The target is a DUF1934 domain-containing protein from Alloprevotella.

Target sequence: MQTVTIHTRLITNVGGQTEKIQNTFKGTWGIRDNRHLLSYNEADNGGPTHVLFDMARAELRRMGQVRSRMTFVERERVNSRYITPHGALPMQIHTHRYQAAMSELGGRLEVSYALFLTGSHVSDNKLLIEWEVLN

Starting minibinder sequence: MITDEDLRRIEAILLSLFGRRRGEFEAFLRRLRDDRDMSRRERLRYIRKFFRSIRRSGVKPFAGYTVQDLYILLAALAIELEERAKKQ

This is the structural model for those sequences.
């Protein structure tokens, strides 16, 4: 496990409006079961977030007040739940493009996807995650 | 089309996100539910206006929700209210 700086940028089209959400975190990068694991504490006290990934797929898990699992597999639709203290809502992720690249010094994930909540298409998204090892 | 329970869940989550501005969201919901003279087109315009107003005001969620959570839930609410208006 190495300490890394993690930069996230989400460009999301929601309700006909485009928003950009950017964050920087201090977290960890390591290997678990032949996959890479990024871990950090989410913005706004959102709790732990884990990104478990390889060259073909990623799974972003949120473990705070919102508990969810977004699974990104290029050209696939994956169902999950969006869980809150008020109950769970069905969620689906339709991944259009997935790309991962890395070296010893850090890496980059790019994901283009549509998000469905309760059967409705609610957003179109481009997510970029970049991380670099802290010296 | 979601169940009434899922709609209530989305509304409850959104109410928890507005904090001091909860009253604005409650007034928005009351108008959509109580104004029987609003056409479907008027409902859609009102929903979009409210959504844009929230974006311009810089509302920040709290209690462990993110800005993305706010936008996802508002979009889901807007879509569902539009769909229910189609069926009236």
């Amino acid at each position: 496990m190495q300490t890394v700086t993690i930069h996230t940028r989400l460009i999301t089209n929601v309700g006909g409006q485009t928003e950009k959400i950017q964050n920087t975190f201090k977290g960890t990068w390591g290997i678990r079961d032949n996959r890479h694991l990024l871990s950090y504490n989410e913005a706004d006290n959102g709790g732990p977030t884990h990104v478990l990934f390889d060259m073909a797929r990623a799974e972003l898990r949120r473990m705070g007040q919102v508990r969810s699992r977004m699974t990104f597999v290029e050209r696939e639709r994956v169902n999950s739940r969006y869980i809150t203290p008020h109950g769970a809502l069905p969620m689906q992720i339709h991944t259009h493009r997935y790309q991962a690249a890395m070296s010893e010094l850090g890496g980059r994930l790019e994901v283009s996807y549509a998000l469905f909540l309760t059967g409705s298409h609610v957003s179109d998204n481009k997510l970029l995650i970049e991380w670099e090892v802290l010296n | 089309m979601i169940t009434d329970e899922d709609l209530r869940r989305i509304e409850a989550i959104l109410l928890s996100l507005f904090g001091r501005r909860r009253g604005e969201f409650e007034a928005f919901l009351r108008r959509l539910r109580d104004d029987r003279d609003m056409s479907r087109r008027e409902r859609l315009r009102y929903i979009r206006k409210f959504f844009r107003s929230i974006r311009r005001s810089g509302v920040k969620p709290f209690a462990g929700y993110t800005v993305q959570d706010l936008y996802i839930l508002l979009a889901a609410l807007a879509i569902e209210l539009e769909e229910r208006a189609k069926k009236q």

Every structure and binding effect below is a computed prediction, and nothing was measured.

## Trial 1: E80Y

Glu80, on the binder's fourth helix, had no steady contact with the target. The binder bearing E80Y was predicted to engage the target less tightly than the starting design. Tyr80 found no partner either. Elsewhere, binder Arg9 traded target Leu89 for His86, and binder Phe51 left target Val14, but these distant shifts offered no clear explanation.

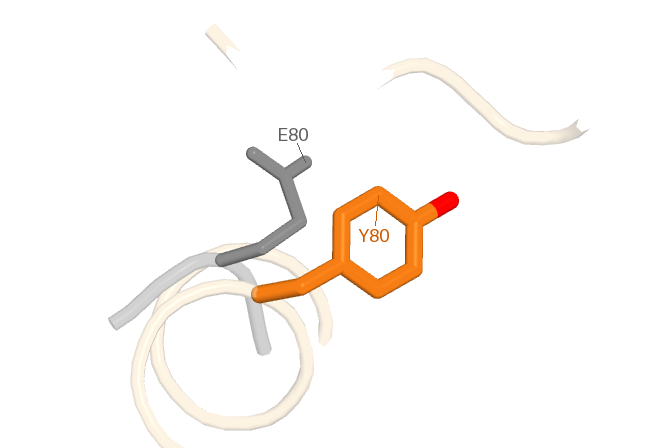
E80Y, with the old side chain gray and the new one orange; target residues are blue in these close-ups, but none is near enough here. The close-ups each come from a single predicted structure, whose polar contacts are dashed; the text follows the consensus of the predictions, so the two can differ.

## Trial 2: I2N/G64Q

Binder Ile2 packed against target Thr118, while Gly64, in the loop before helix 4, grazed target Asp44, Gln65 and their neighbors. The double variant was predicted to bind far worse. Asn2 lost Thr118, although Gln64 hydrogen-bonded to Gln65 and, backbone to backbone, to Asp44. Losing a hydrophobic contact or a flexible glycine may have outweighed those bonds.

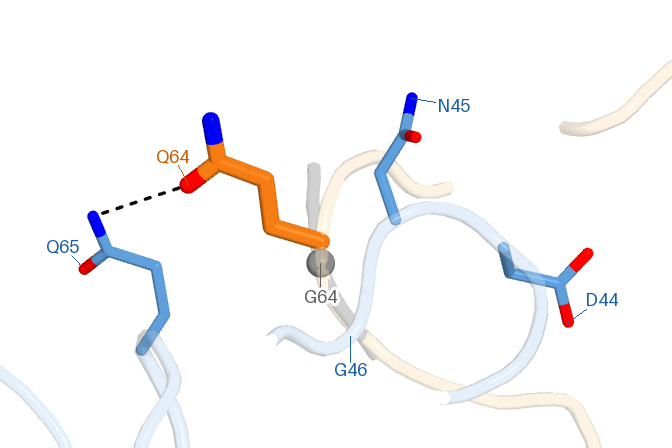
G64Q with target Asp44, Asn45, Gly46 and Gln65.

## Trial 3: A76G

Binder Ala76, in helix 4, lightly touched target Leu117 and Val122. With A76G in place, the target was engaged worse in the model. Gly76 only grazed Val122, and binder Arg55 lost its salt bridge to target Glu19. Glycine can loosen a helix, but the small local change did not clearly account for the result.

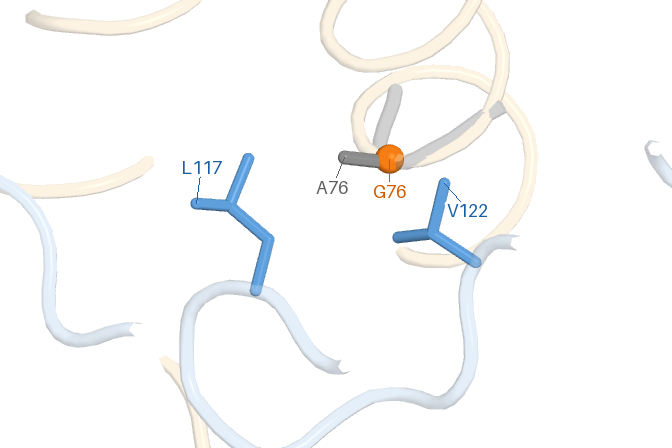
A76G with target Leu117 and Val122.

## Trial 4: L44V/R52H

Leu44 and Arg52, both in the binder's third helix, had no steady target contacts. The predicted effect of L44V/R52H on binding was favorable, and this became the best design so far.

Neither new side chain made a steady contact in this model. However, the backbone of binder Ala63 gained a hydrogen bond to target Gln65, binder Phe51 reached target Gly15, and binder Ile72 moved from target Leu115 to Tyr82. The gain may have come from a subtly different seating of the helices, and neither mutation could be credited alone.

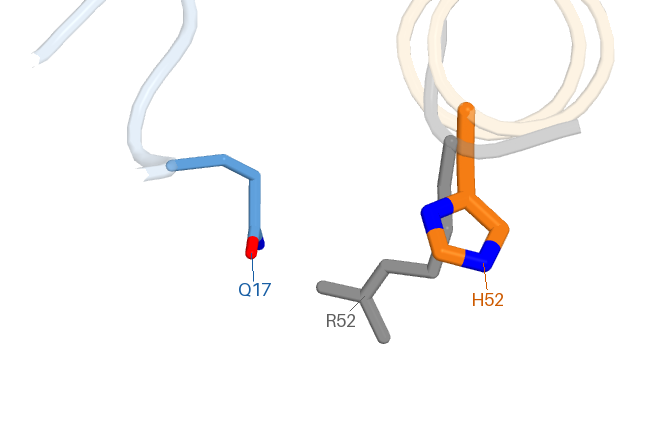
R52H with target Gln17.

## Trial 5: D69W/A76F

Binder Asp69, in helix 4, formed a salt bridge with target Arg62 and a hydrogen bond with target Tyr82. Ala76 sat lightly against target Leu117 and Val122. Modelling D69W/A76F suggested far poorer binding, and no reliable bound arrangement emerged. The pair removed a charge partner and put two large rings on a close-fitting helix face, either of which could have disrupted docking.

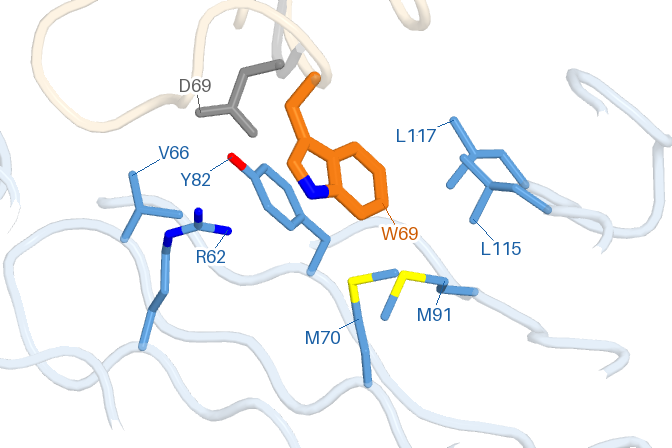
D69W with nearby target residues, including Arg62, Val66 and Tyr82.

## Trial 6: A12R/R55D

Binder Ala12, in helix 1, rested on target His86. Arg55, in helix 3, lay against target Val14, Gln17 and Glu19, bonding to the Val14 backbone and pairing with the Glu19 charge. A12R/R55D appeared to impair predicted binding. Arg12 only brushed His86, and Asp55 kept no steady contact. A short acidic side chain was probably a poor match for Glu19, though both sites lost contact.

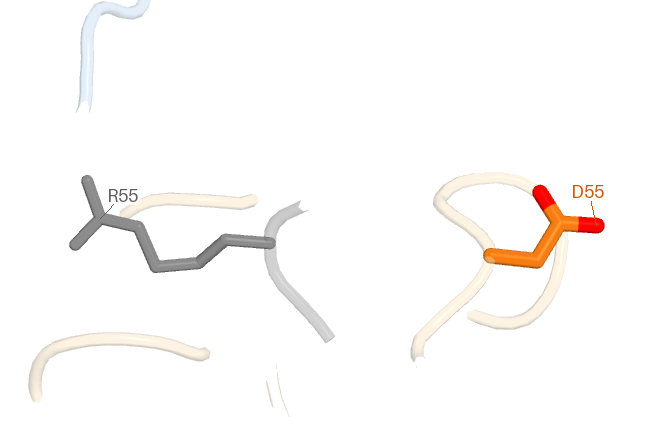
R55D, with the old binder laid onto the new pose and no target residue near enough to draw.

## Trial 7: L14A

Leu14, in the binder's first helix, made no steady contact with the target. The binder bearing L14A was predicted to engage the target much less tightly than the best design so far. Ala14 made no contact either, but binder Asp6 lost target Leu89 and binder Arg55 lost target Gln17. Leu14 may have supported the binder's own core, holding the contacting helices in place.

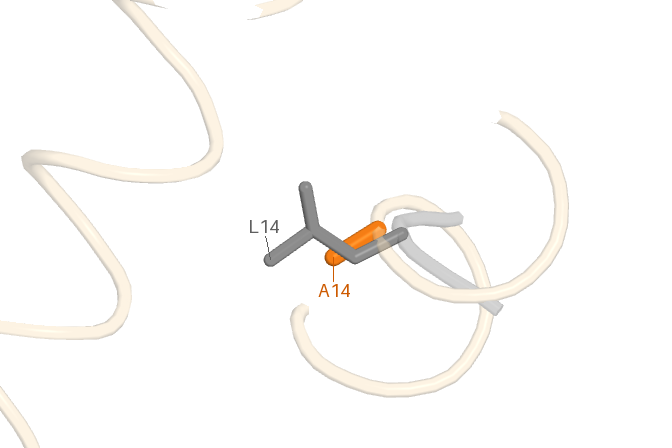
L14A, with no target residue near enough to draw.

## Trial 8: V67P

Binder Val67, at the start of helix 4, packed against target Ile21. The V67P variant was predicted to bind far worse. Pro67 only skimmed Ile21 and target Asp44, and binder Arg55 lost its packing on target Gln17 and Glu19. Proline often suits a helix's first turn, so the trouble may have been its poorer fit against Ile21.

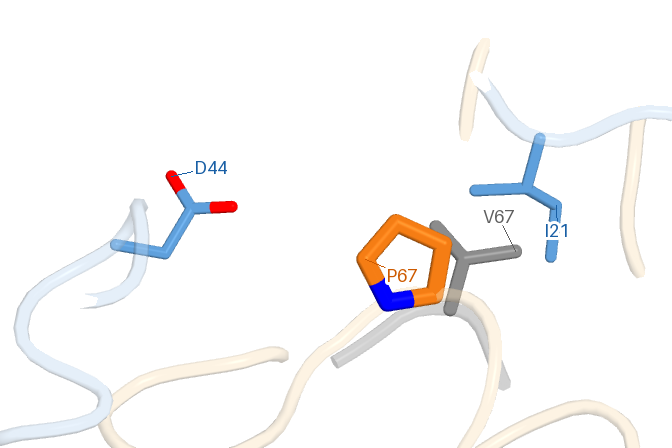
V67P with target Ile21 and Asp44.

## Trial 9: I54L

Binder Ile54, in helix 3, had no steady partner on the target. With I54L in place, predicted binding was worse than for the best design so far. Leu54 also stayed off the target. Binder Ile72 gained target Leu115 and Leu117, while binder Leu73 lost target Tyr82. Different side-chain branching might have altered the binder's internal packing, but the contacts did not settle the cause.

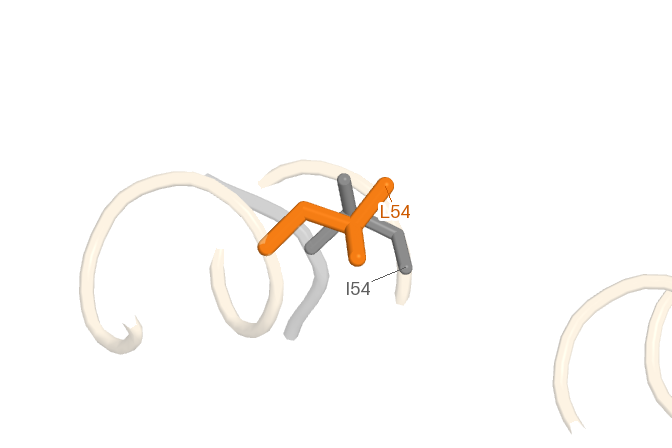
I54L, with no target residue near enough to draw.

## Trial 10: I10F/Y71Q

Binder Ile10, in helix 1, packed on target Leu89, and Tyr71, in helix 4, spanned target Val14, Glu19 and Ile21. The computed effect of I10F/Y71Q was strongly detrimental. Phe10 kept Leu89 and added target Thr118, but Gln71 only brushed target Thr12 and Val14. Losing the broad aromatic cover over those strands was a plausible cause. Phe10 may also have crowded binder Asp6, which lost Leu89 and Thr118.

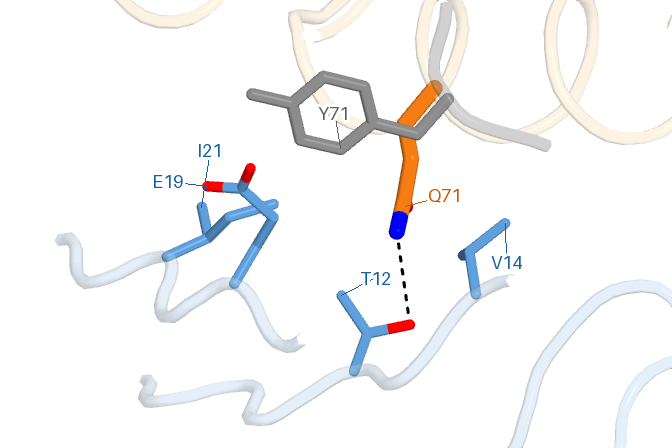
Y71Q with target Thr12, Val14, Glu19 and Ile21.

## Trial 11: I13V/D69S

Binder Ile13, in helix 1, touched target Thr84 and His86, while Asp69 bonded to target Arg62 and Tyr82. Modelling I13V/D69S suggested much poorer binding, with the binder shifting on the target. Val13 kept only Thr84. Ser69 preserved the Tyr82 hydrogen bond but, being uncharged, could not form the Arg62 salt bridge, which may have anchored the pose.

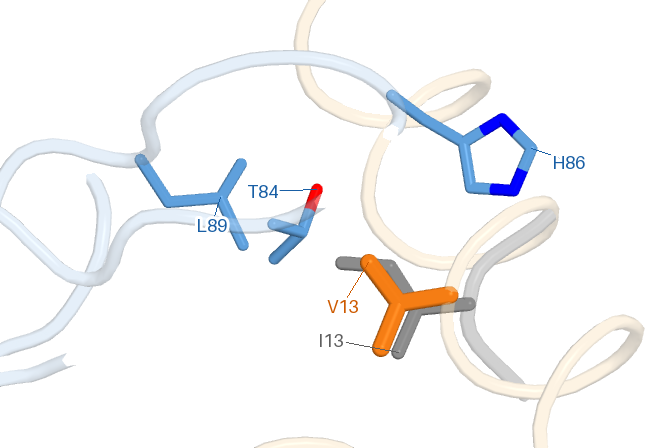
I13V with target Thr84, His86 and Leu89.

## Trial 12: I10V/D69E

Here the mutations replaced binder Ile10, which sat on target Leu89, and Asp69, the partner of target Arg62 and Tyr82. I10V/D69E appeared to impair predicted binding severely. Val10 hardly reached Leu89. Glu69 kept the salt bridge and packed on target Val66 and Tyr82, but lost the Tyr82 hydrogen bond. Keeping the charge was not enough in this pair, perhaps because side-chain length mattered at one or both sites.

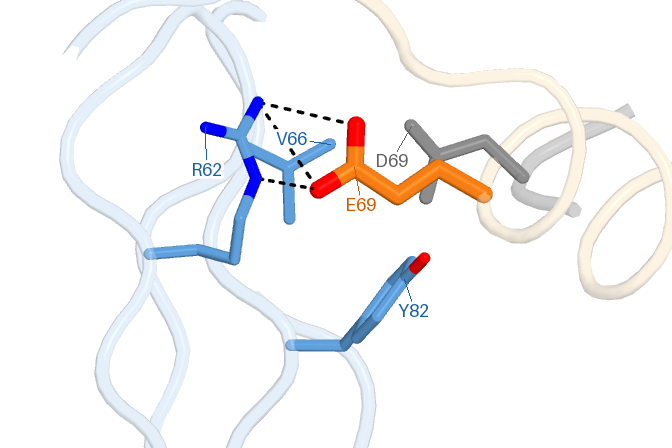
D69E with target Arg62, Val66 and Tyr82.

## Trial 13: Y65F/A76L

Binder Tyr65, in the loop before helix 4, packed on target Gln65 and Val66, and Ala76 grazed target Leu117 and Val122. The binder bearing Y65F/A76L was expected to engage the target less tightly. Phe65 traded Gln65 for target Thr84, and Leu76 packed on both Leu117 and Val122. Meanwhile, binder Asp6 lost target Leu89 and Thr118, and binder Arg9 lost its bond to the target Ala88 backbone. Fuller local packing may have come at the expense of helix 1.

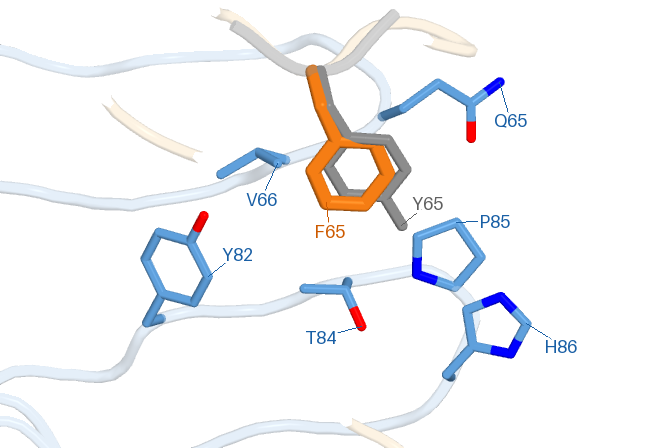
Y65F with nearby target residues, including Gln65, Val66 and Thr84.

## Trial 14: S16E

Binder Ser16, in helix 1, only just reached target His86. The S16E variant was predicted to bind better, and it became the best design so far, retaining L44V/R52H. Glu16 hydrogen-bonded to both His86 and target Gln65. Its longer side chain and carboxylate probably let it bridge two polar loop residues that serine was too short to link.

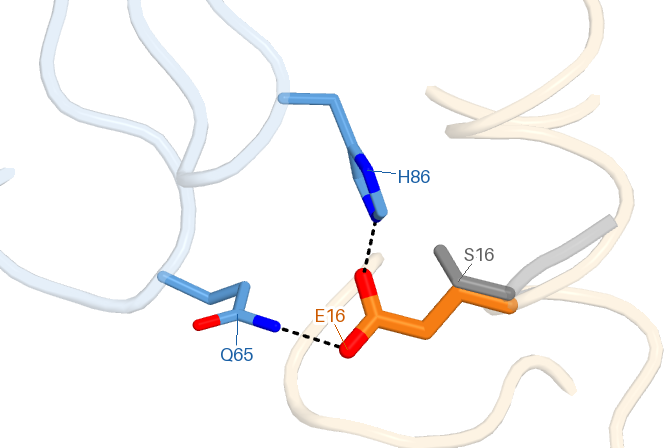
S16E with target Gln65 and His86.

## Trial 15: A76G

In the updated binder, Ala76 lightly touched target Leu117, Thr118 and Val122. With A76G in place, predicted binding was about as good as for the best design so far, and alanine was kept. Gly76 grazed only Val122, while binder Ile79 regained Val122 and binder Ile72 lost Leu117. The same mutation had hurt in trial 3, so its cost seemed to depend on the rest of the binder.

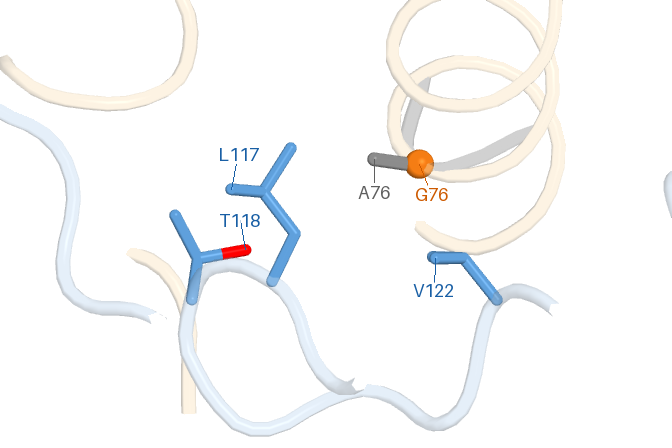
A76G with target Leu117, Thr118 and Val122.

## Trial 16: I13A

Binder Ile13 still packed on target Thr84 and His86. The predicted effect of I13A was roughly neutral, and it was not carried forward. Ala13 kept Thr84 but lost His86, which binder Arg9 now touched. Bulk at position 13 seemed dispensable here. That pointed toward D69S as the main problem in trial 11, although that binder lacked Glu16.

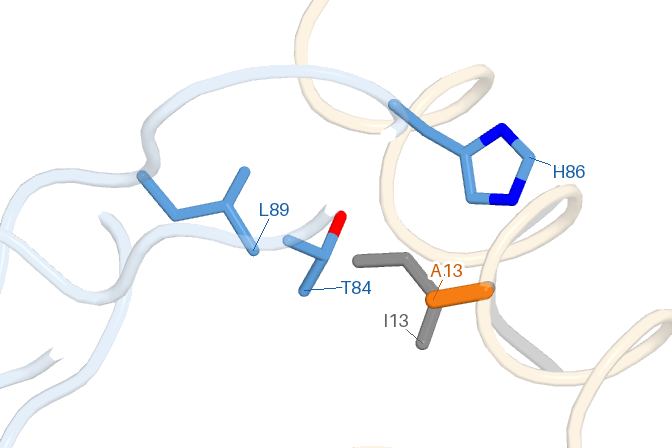
I13A with target Thr84, His86 and Leu89.

## Trial 17: E16K

Binder Glu16 hydrogen-bonded to target Gln65 and His86. Modelling E16K suggested poorer binding, so glutamate stayed. Lys16 made neither bond and only skimmed His86. Lysine has ample reach but cannot accept hydrogen bonds, suggesting that this site needed the carboxylate's chemistry as well as length.

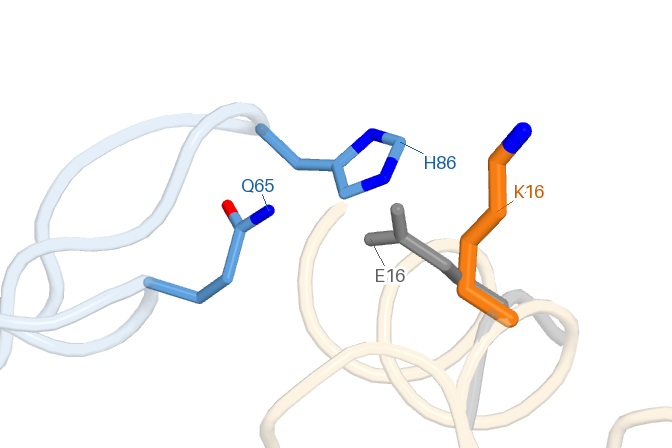
E16K with target Gln65 and His86.

## The best design and what the target wants

The best design overall was S16E/L44V/R52H from trial 14. It had a confidently modelled interface and was predicted to bind far better than the starting design.

Final sequence: MITDEDLRRIEAILLELFGRRRGEFEAFLRRLRDDRDMSRRERVRYIRKFFHSIRRSGVKPFAGYTVQDLYILLAALAIELEERAKKQ

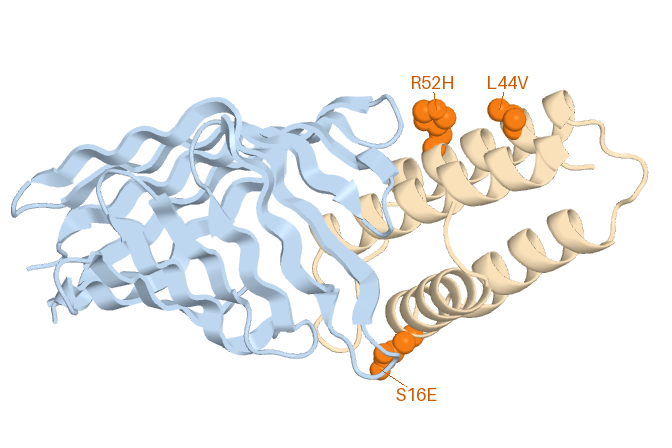
The final complex, with the target pale blue, the binder pale orange and the side chains changed from the start as orange spheres.

On binder helix 4, the predictions favor a short acidic Asp69 for target Arg62 and Tyr82, aromatic Tyr71 across target Val14, Glu19 and Ile21, and Val67 against Ile21. Support for Asp69 and Tyr71 came only from paired mutations. Hydrophobic Ile72, Leu73, Ala75 and Ile79 completed this face around target Tyr82, Leu117, Ser120 and Val122, but were never varied.

On binder helix 1, the clearest preference is for Glu16, a long hydrogen-bond acceptor facing target Gln65 and His86. Medium-sized, hydrophobic Ile10 appears to suit target Leu89, while position 13 tolerated alanine. On binder helix 3, the predictions favor keeping Val44 and His52 together, along with Arg55; both His52 and Arg55 lay against target Gln17 in the final model.

The changes to avoid in the binder are lysine at 16, proline at 67 and, on evidence from paired mutations, an acid at 55 or bulk at 76. Residues away from the interface also deserve care, since replacing binder Leu14, Ile54 or Glu80 each weakened predicted binding.